# Substitutions in a minibinder against a DUF1844 protein

The target is a bacterial DUF1844 domain-containing protein, possibly represented here by one domain. Its binding site is a largely nonpolar helical surface, bordered by polar side chains and a loop.

Target sequence: MVEGKSNQESKVYTQTFLGLVQSIAAAGMAQLGKMANPVTGKVEKNLEQAQSSIAMLEMLKAKTKSNLDKNEETVLDTVLTNLRLNFVEEAKKSQEKPSKSEDTKKEPAKEKDAKSEQG

Starting binder, 69 residues: QKKLSKSEQKKIAKKLLKKLKKLAPKSNNFAYEIAKFLEENAKDLEFAILAAAFFIEYLEQQQKQQQQQ

The two are predicted to dock like this:
């Protein structure tokens, strides 16, 4: 196809693409409890659905490989980075909620003197 | 009460997708193609509904900017 179309068509595609990317990112942030859900009007958290937002943006990045201008690529990478960081933060909070172990937790600790502390 | 049935979710999704279609330029169905993309590629309908709602807000803000000029 023509590389990015005519001047006016290229602007429309860029504006629509950025709008889509920002909309998916906003949905993800709302699912992380970072902003109100415009459908319900409430701030709610759903980490599984937030993963769907990240997955869709990752898919868009893969399908648009080598076809984005610099601005489009930067926006997509920025929203992905923000969503991933916020997802990790919220997932960490979910993990901390049941953190009753007085011991230092270890990443998939394999061996230890006391086995029940891995958990 | 809080859980929407799949039938209700489909109704909401179709309503939002129709609104997206109305906001797109007449000679171009980009919003409709975006709505189809969300419907076909979302893992669940609730995500598609939410993303479409934010996209509608984005398009409405663009229209507001044009009117305020």

The binder initially meets the site with its second and third helices. All structures and outcomes here are computed from models of the interface, not measured. Each variant is compared with the parent sequence, the best design so far, and substitutions always refer to the binder.

## 1. Ile34Thr, Phe47Gly, Phe54Ile

How does predicted affinity change with Ile34Thr, Phe47Gly and Phe54Ile?

It falls. In the parent sequence, Ile34 rests on target Leu20, Phe47 covers a target patch including Ile24 and Met56, and Phe54 reaches from target Ser23 to Pro38. The variant cannot be placed reliably. Lost nonpolar surface is a plausible cause, but no single substitution can be blamed.

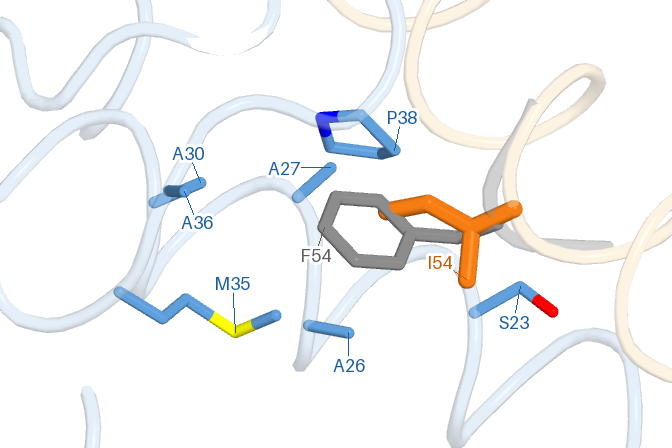
Phe54Ile, with the old side chain gray, the new one orange, and target residues including Ser23, Ala27 and Pro38 blue. Throughout, dashed lines are the polar contacts of just the one model drawn; the description keeps to bonds found in a majority of the models.

## 2. Glu46Ser, Leu50Trp, Ala53Leu

Are Glu46Ser, Leu50Trp and Ala53Leu together enhancing, neutral or detrimental for modelled affinity?

Detrimental. Binder Leu50 originally fits against target Ala27, Gln31, Asn37 and Pro38, while Glu46 grazes target Gln49 and Ala53 grazes the target loop. No dependable binding arrangement emerges afterward; the bulkier tryptophan and leucine may crowd that loop.

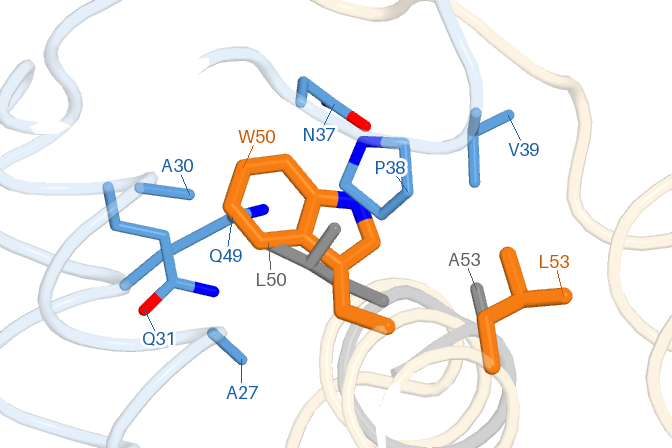
Leu50Trp and Ala53Leu with target Gln31, Asn37, Pro38 and Val39.

## 3. Tyr58Phe

Is the predicted binding of the Tyr58Phe variant stronger or weaker?

Neither; it is about equal, and the parent sequence stays. Removing the hydroxyl from this third-helix residue removes a hydrogen bond to the backbone of target Gln15, but the ring still lies on target Gly19. The bond therefore seems to add little.

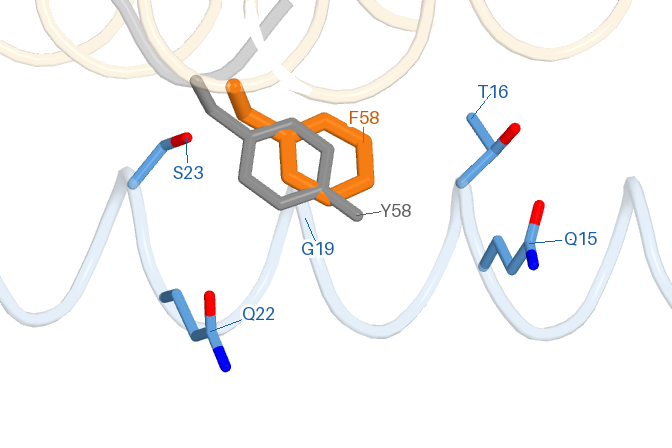
Tyr58Phe with target Gln15, Thr16 and Gly19.

## 4. Ile34Ala, Phe47Ala, Tyr58Phe

Do Ile34Ala, Phe47Ala and Tyr58Phe help predicted binding, hurt it or leave it unchanged?

They help, and all are carried forward. Ala34 retains contact with target Leu20, Ala47 only brushes the target where phenylalanine packed broadly, and Phe58 lies against target Gln15, Thr16 and Gly19. Elsewhere, binder Phe30, Phe37 and Ala51 gain target Phe17, Lys63 and Ile24, respectively, while binder Phe54 loses target Ala30. Since Tyr58Phe alone is neutral, the alanines may be letting the helices settle differently.

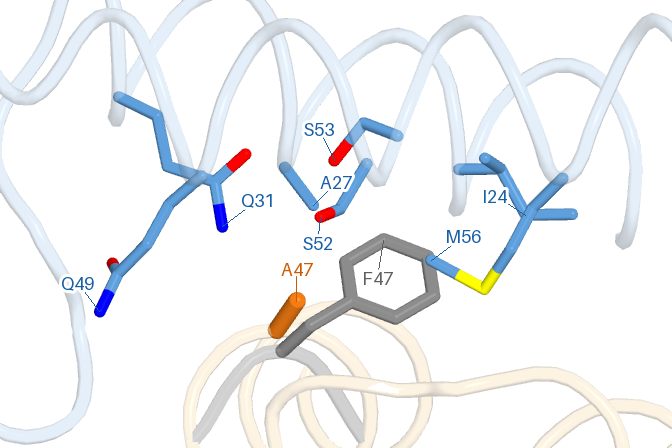
Phe47Ala with target Ile24, Gln49, Ser52 and Met56.

## 5. Asp44Ile, Glu46Asp, Phe54Leu

Is modelled complex formation favoured or disfavoured by Asp44Ile, Glu46Asp and Phe54Leu?

Disfavoured. Binder Asp44 and Glu46 both hydrogen-bond to target Gln49 beforehand. Isoleucine's side chain cannot do this, aspartate has less reach than glutamate, and leucine lacks the flat ring that covers target Ala26 and Ala27. Any of these could matter, as the variant's placement is uncertain.

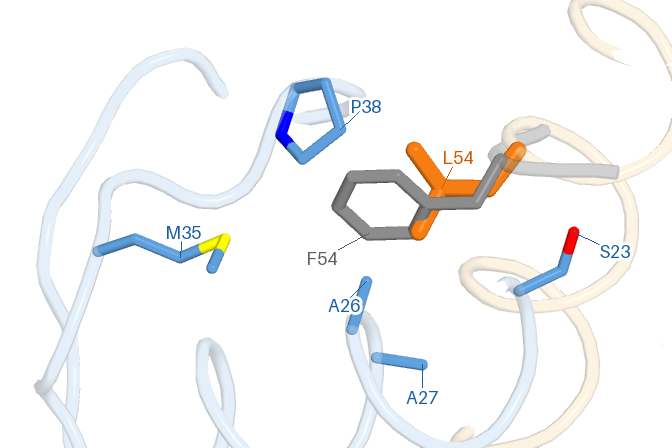
Phe54Leu with target Ser23, Ala26, Ala27, Met35 and Pro38.

## 6. Asp44Lys

What happens to predicted affinity with Asp44Lys?

It rises, and Lys44 joins the parent sequence. This residue, ending the second helix, gives up its hydrogen bond to target Gln49 and finds no lasting partner. Binder Leu45, however, gains target Ser52 and Met56, and binder Asn41 shifts from target Met59 to Met56. The benefit probably comes indirectly, through these neighbours.

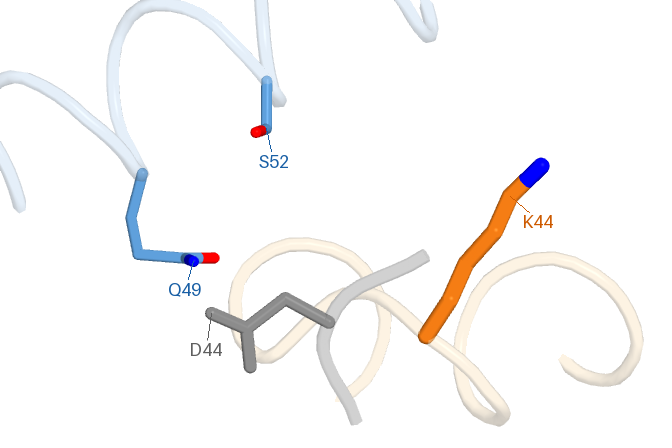
Asp44Lys with target Gln49 and Ser52.

## 7. Gln1Asn, Lys2Ser, Ala48Gly

Is the effect of Gln1Asn, Lys2Ser and Ala48Gly on computed affinity enhancing, neutral or detrimental?

Enhancing, so all are kept. The binder's first two residues touch the target faintly at most, before and after. Gly48 eases off target Met56, where alanine packed, and binder Ala47 gains target Ser52. Removing a methyl group may let the third helix sit closer, though this effect is not isolated.

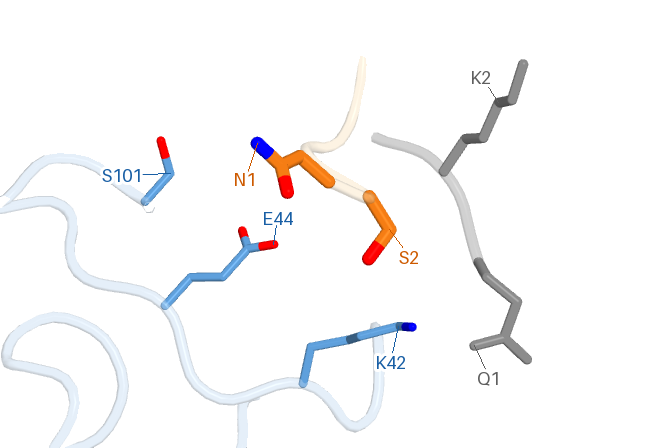
Gln1Asn and Lys2Ser with target Lys42 and Glu44, the old binder overlaid on the new pose.

## 8. Phe30Pro, Phe54Tyr, Gln63Leu

With Phe30Pro, Phe54Tyr and Gln63Leu, is binding predicted to be stronger or weaker?

Stronger, and this variant becomes the parent sequence. Pro30, early in the second helix where proline is often tolerated, keeps target Tyr13 and Thr16 but loses Phe17. Tyr54 covers the same target residues as phenylalanine, and binder position 63 makes no persistent contact either way. The contacts do not explain the gain.

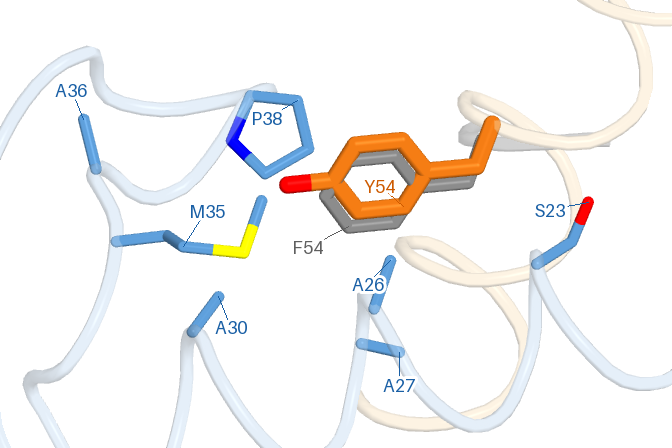
Phe54Tyr with target Ser23, Ala26, Ala27, Met35 and Pro38.

## 9. Lys3Ser, Ile12Leu, Ala47Pro

Are Lys3Ser, Ile12Leu and Ala47Pro expected to help binding, hurt it or be neutral?

They hurt predicted binding greatly. Ser3 merely grazes target Glu44, and Leu12 keeps isoleucine's contact with target Val39. Pro47 touches more target residues than alanine but lacks an amide hydrogen, and its backbone hydrogen bond to target Gln49 disappears. Binder Glu46 also loses its backbone bond there, and binder Leu45 leaves target Ser52, making proline the likeliest cause.

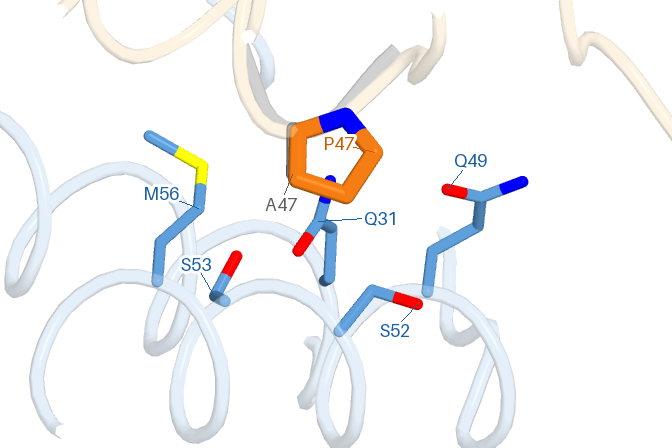
Ala47Pro with target Gln31, Gln49, Ser52 and Ser53.

## 10. Leu45Ile, Phe58Tyr, Gln62His

Do Leu45Ile, Phe58Tyr and Gln62His favour or disfavour the predicted complex?

They strongly disfavour it. Binder loop residue 45 switches from target Ser52 to Met56, and binder Leu50 loses target Val39. Tyr58 regains its bond to target Gln15, while His62 remains peripheral. Because the earlier exchange at 58 is neutral, suspicion falls on isoleucine, whose branching near the backbone may reshape the loop.

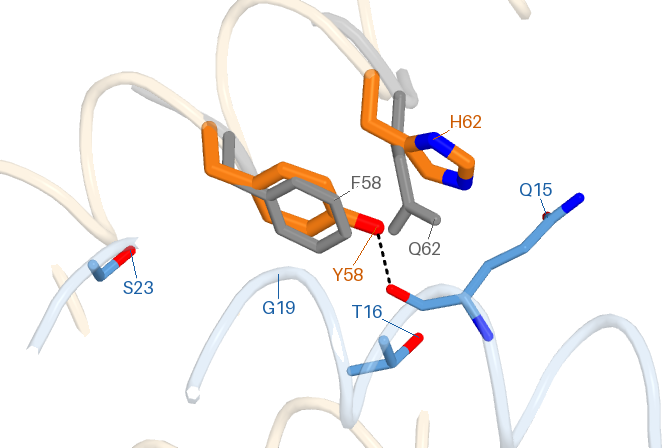
Phe58Tyr and Gln62His with target Gln15, Thr16 and Gly19.

## 11. Asn29Val, Asn41Trp, Gly48Val

How does predicted affinity respond to Asn29Val, Asn41Trp and Gly48Val?

It falls sharply, and no trustworthy complex is modelled. In the parent sequence, Asn29 has no regular target partner, while Asn41 lies against target Met56 and Gly48 skims it. Enlarging both side chains plausibly leaves that methionine too little room.

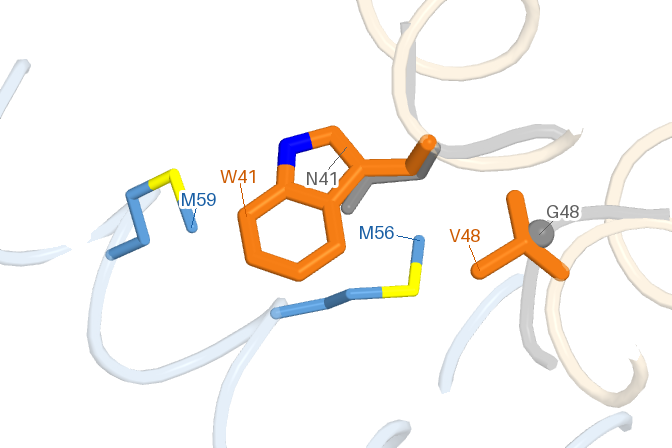
Asn41Trp and Gly48Val with target Met56 and Met59, the variant overlaid on the earlier design's pose.

## 12. Leu45Glu

Is Leu45Glu enhancing, neutral or detrimental for predicted affinity?

Detrimental. Packing against target Ser52 becomes a hydrogen bond to it, and binder Ala47 loses target Ser53. The new bond apparently fails to repay the lost packing and the cost of drawing a charged group out of water.

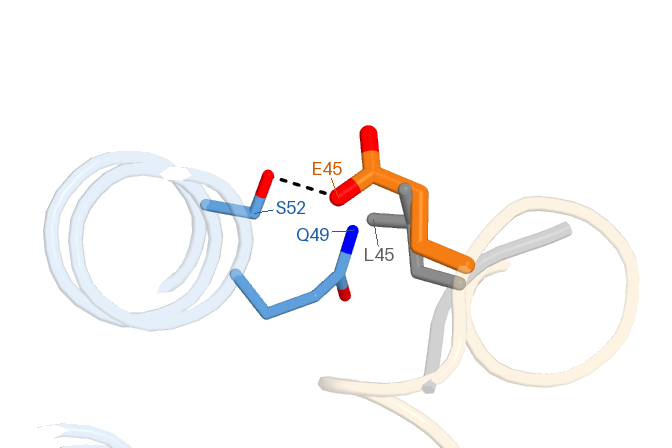
Leu45Glu with target Gln49 and Ser52.

## 13. Ala51Leu

Does Ala51Leu make modelled binding stronger or weaker?

Much weaker. Binder Ala51, in the third helix, sits directly against target Ile24. With leucine the binder has no reliable placement, suggesting that this gap admits a methyl group but not a much larger side chain.

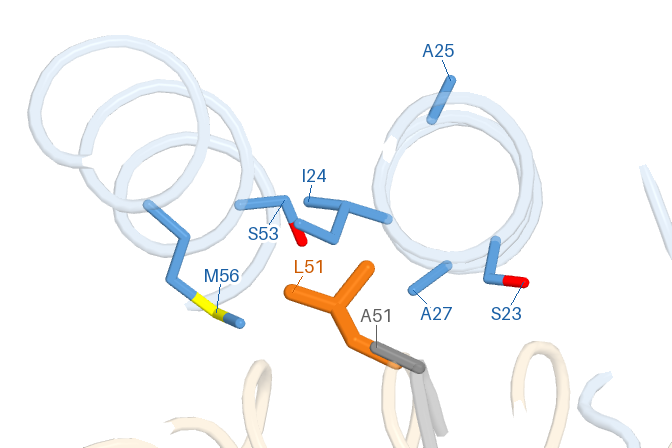
Ala51Leu with target Ile24, Ala27 and Met56, the variant overlaid on the earlier design's pose.

## 14. Asn29Lys, Leu50Met, Tyr54Glu

Does combining Asn29Lys, Leu50Met and Tyr54Glu help predicted binding, hurt it or do neither?

It hurts badly. Met50 keeps only target Val39 from leucine's broad footprint, and Glu54 just reaches target Pro38, abandoning the mostly nonpolar patch beneath tyrosine. Lys29 grazes target Tyr13, and binder Ala47 loses target Ser52 and Ser53. Lost packing along the third helix is the likely explanation.

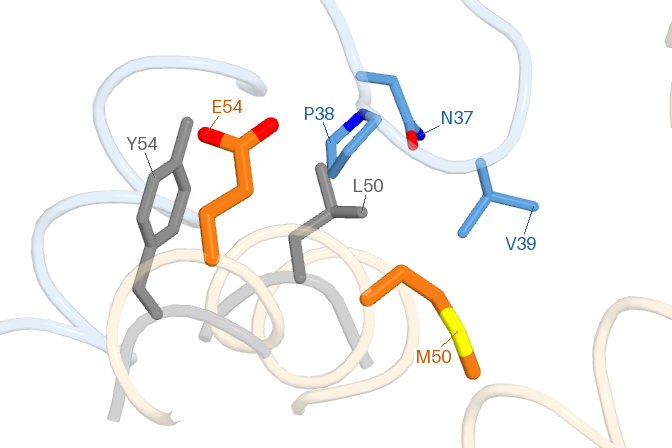
Leu50Met and Tyr54Glu with target Asn37, Pro38 and Val39, the old binder overlaid on the new pose.

## 15. Pro30Glu

Is predicted complex formation favoured or disfavoured by Pro30Glu?

Neither; it is essentially unaffected, and Pro30 stays. Glutamate also rests on target Tyr13 and Thr16, although binder Phe55 loses contact with the latter. Position 30 appears tolerant, perhaps because the charge can remain exposed to water.

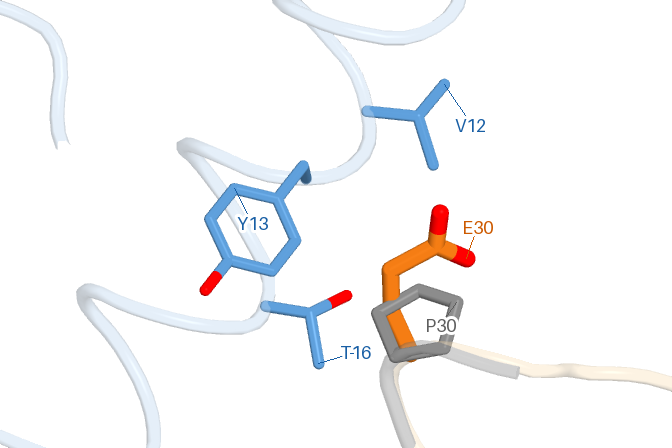
Pro30Glu with target Val12, Tyr13 and Thr16.

## 16. Pro30Glu, Ala47Phe, Tyr54Phe

What change in predicted affinity follows Pro30Glu, Ala47Phe and Tyr54Phe?

It falls steeply, leaving the variant's position uncertain. Pro30Glu alone is neutral, and Phe54 served in earlier parent sequences. Ala47Phe is thus the main suspect: alanine now fits against target Gln49, Ser52 and Ser53, where the original ring may no longer have room.

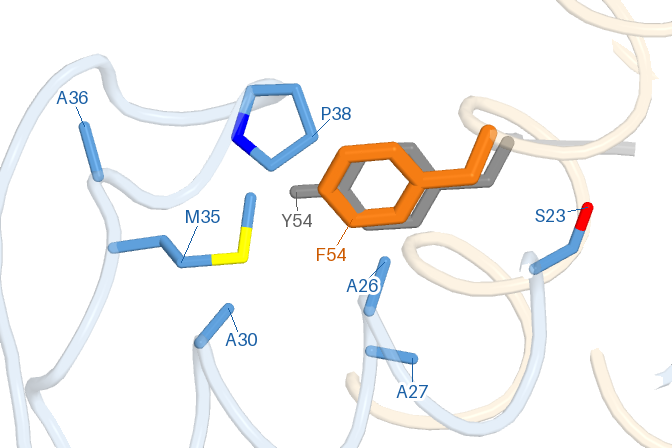
Tyr54Phe with target Ser23, Ala27, Met35 and Pro38.

## What this target wants from a binder

The best design is variant 8, predicted to bind far better than the start, with a confidently modelled interface.

Final sequence: NSKLSKSEQKKIAKKLLKKLKKLAPKSNNPAYEAAKFLEENAKKLEAGILAAAYFIEFLEQQLKQQQQQ

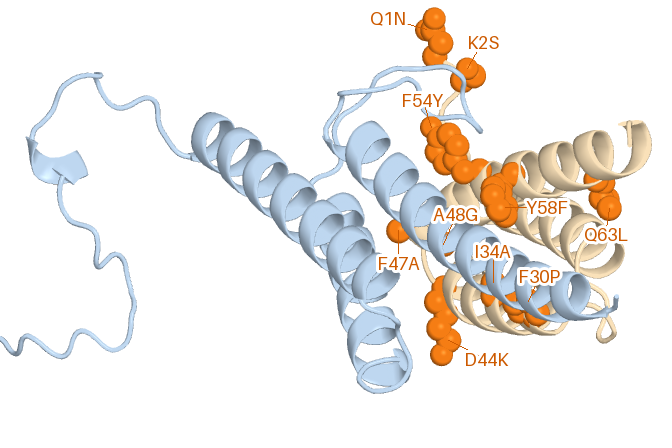
The final complex, with the target pale blue, the binder pale orange and side chains that differ from the start as orange spheres.

The predictions favour a nonpolar binder face: Phe37 against target Leu20, Met56, Met59 and Leu60, Leu50 against the target loop, and an aromatic residue at 54 over target Ala26 and Ala27. Binder Phe55 and Phe58 cover the region around target Gly19. The case for binder Phe37 and Phe55 rests on contacts alone.

Among these large groups, the models prefer small residues at binder positions 47, 48 and 51, though only 51 is tested alone, and alanine suffices at 34. They also favour lysine over aspartate at 44, leucine at 45, and backbone hydrogen bonds from 46 and 47 to target Gln49. They argue against proline at 47, added bulk facing target Ile24 or Met56, and trading nonpolar packing for charge at binder positions 45 or 54.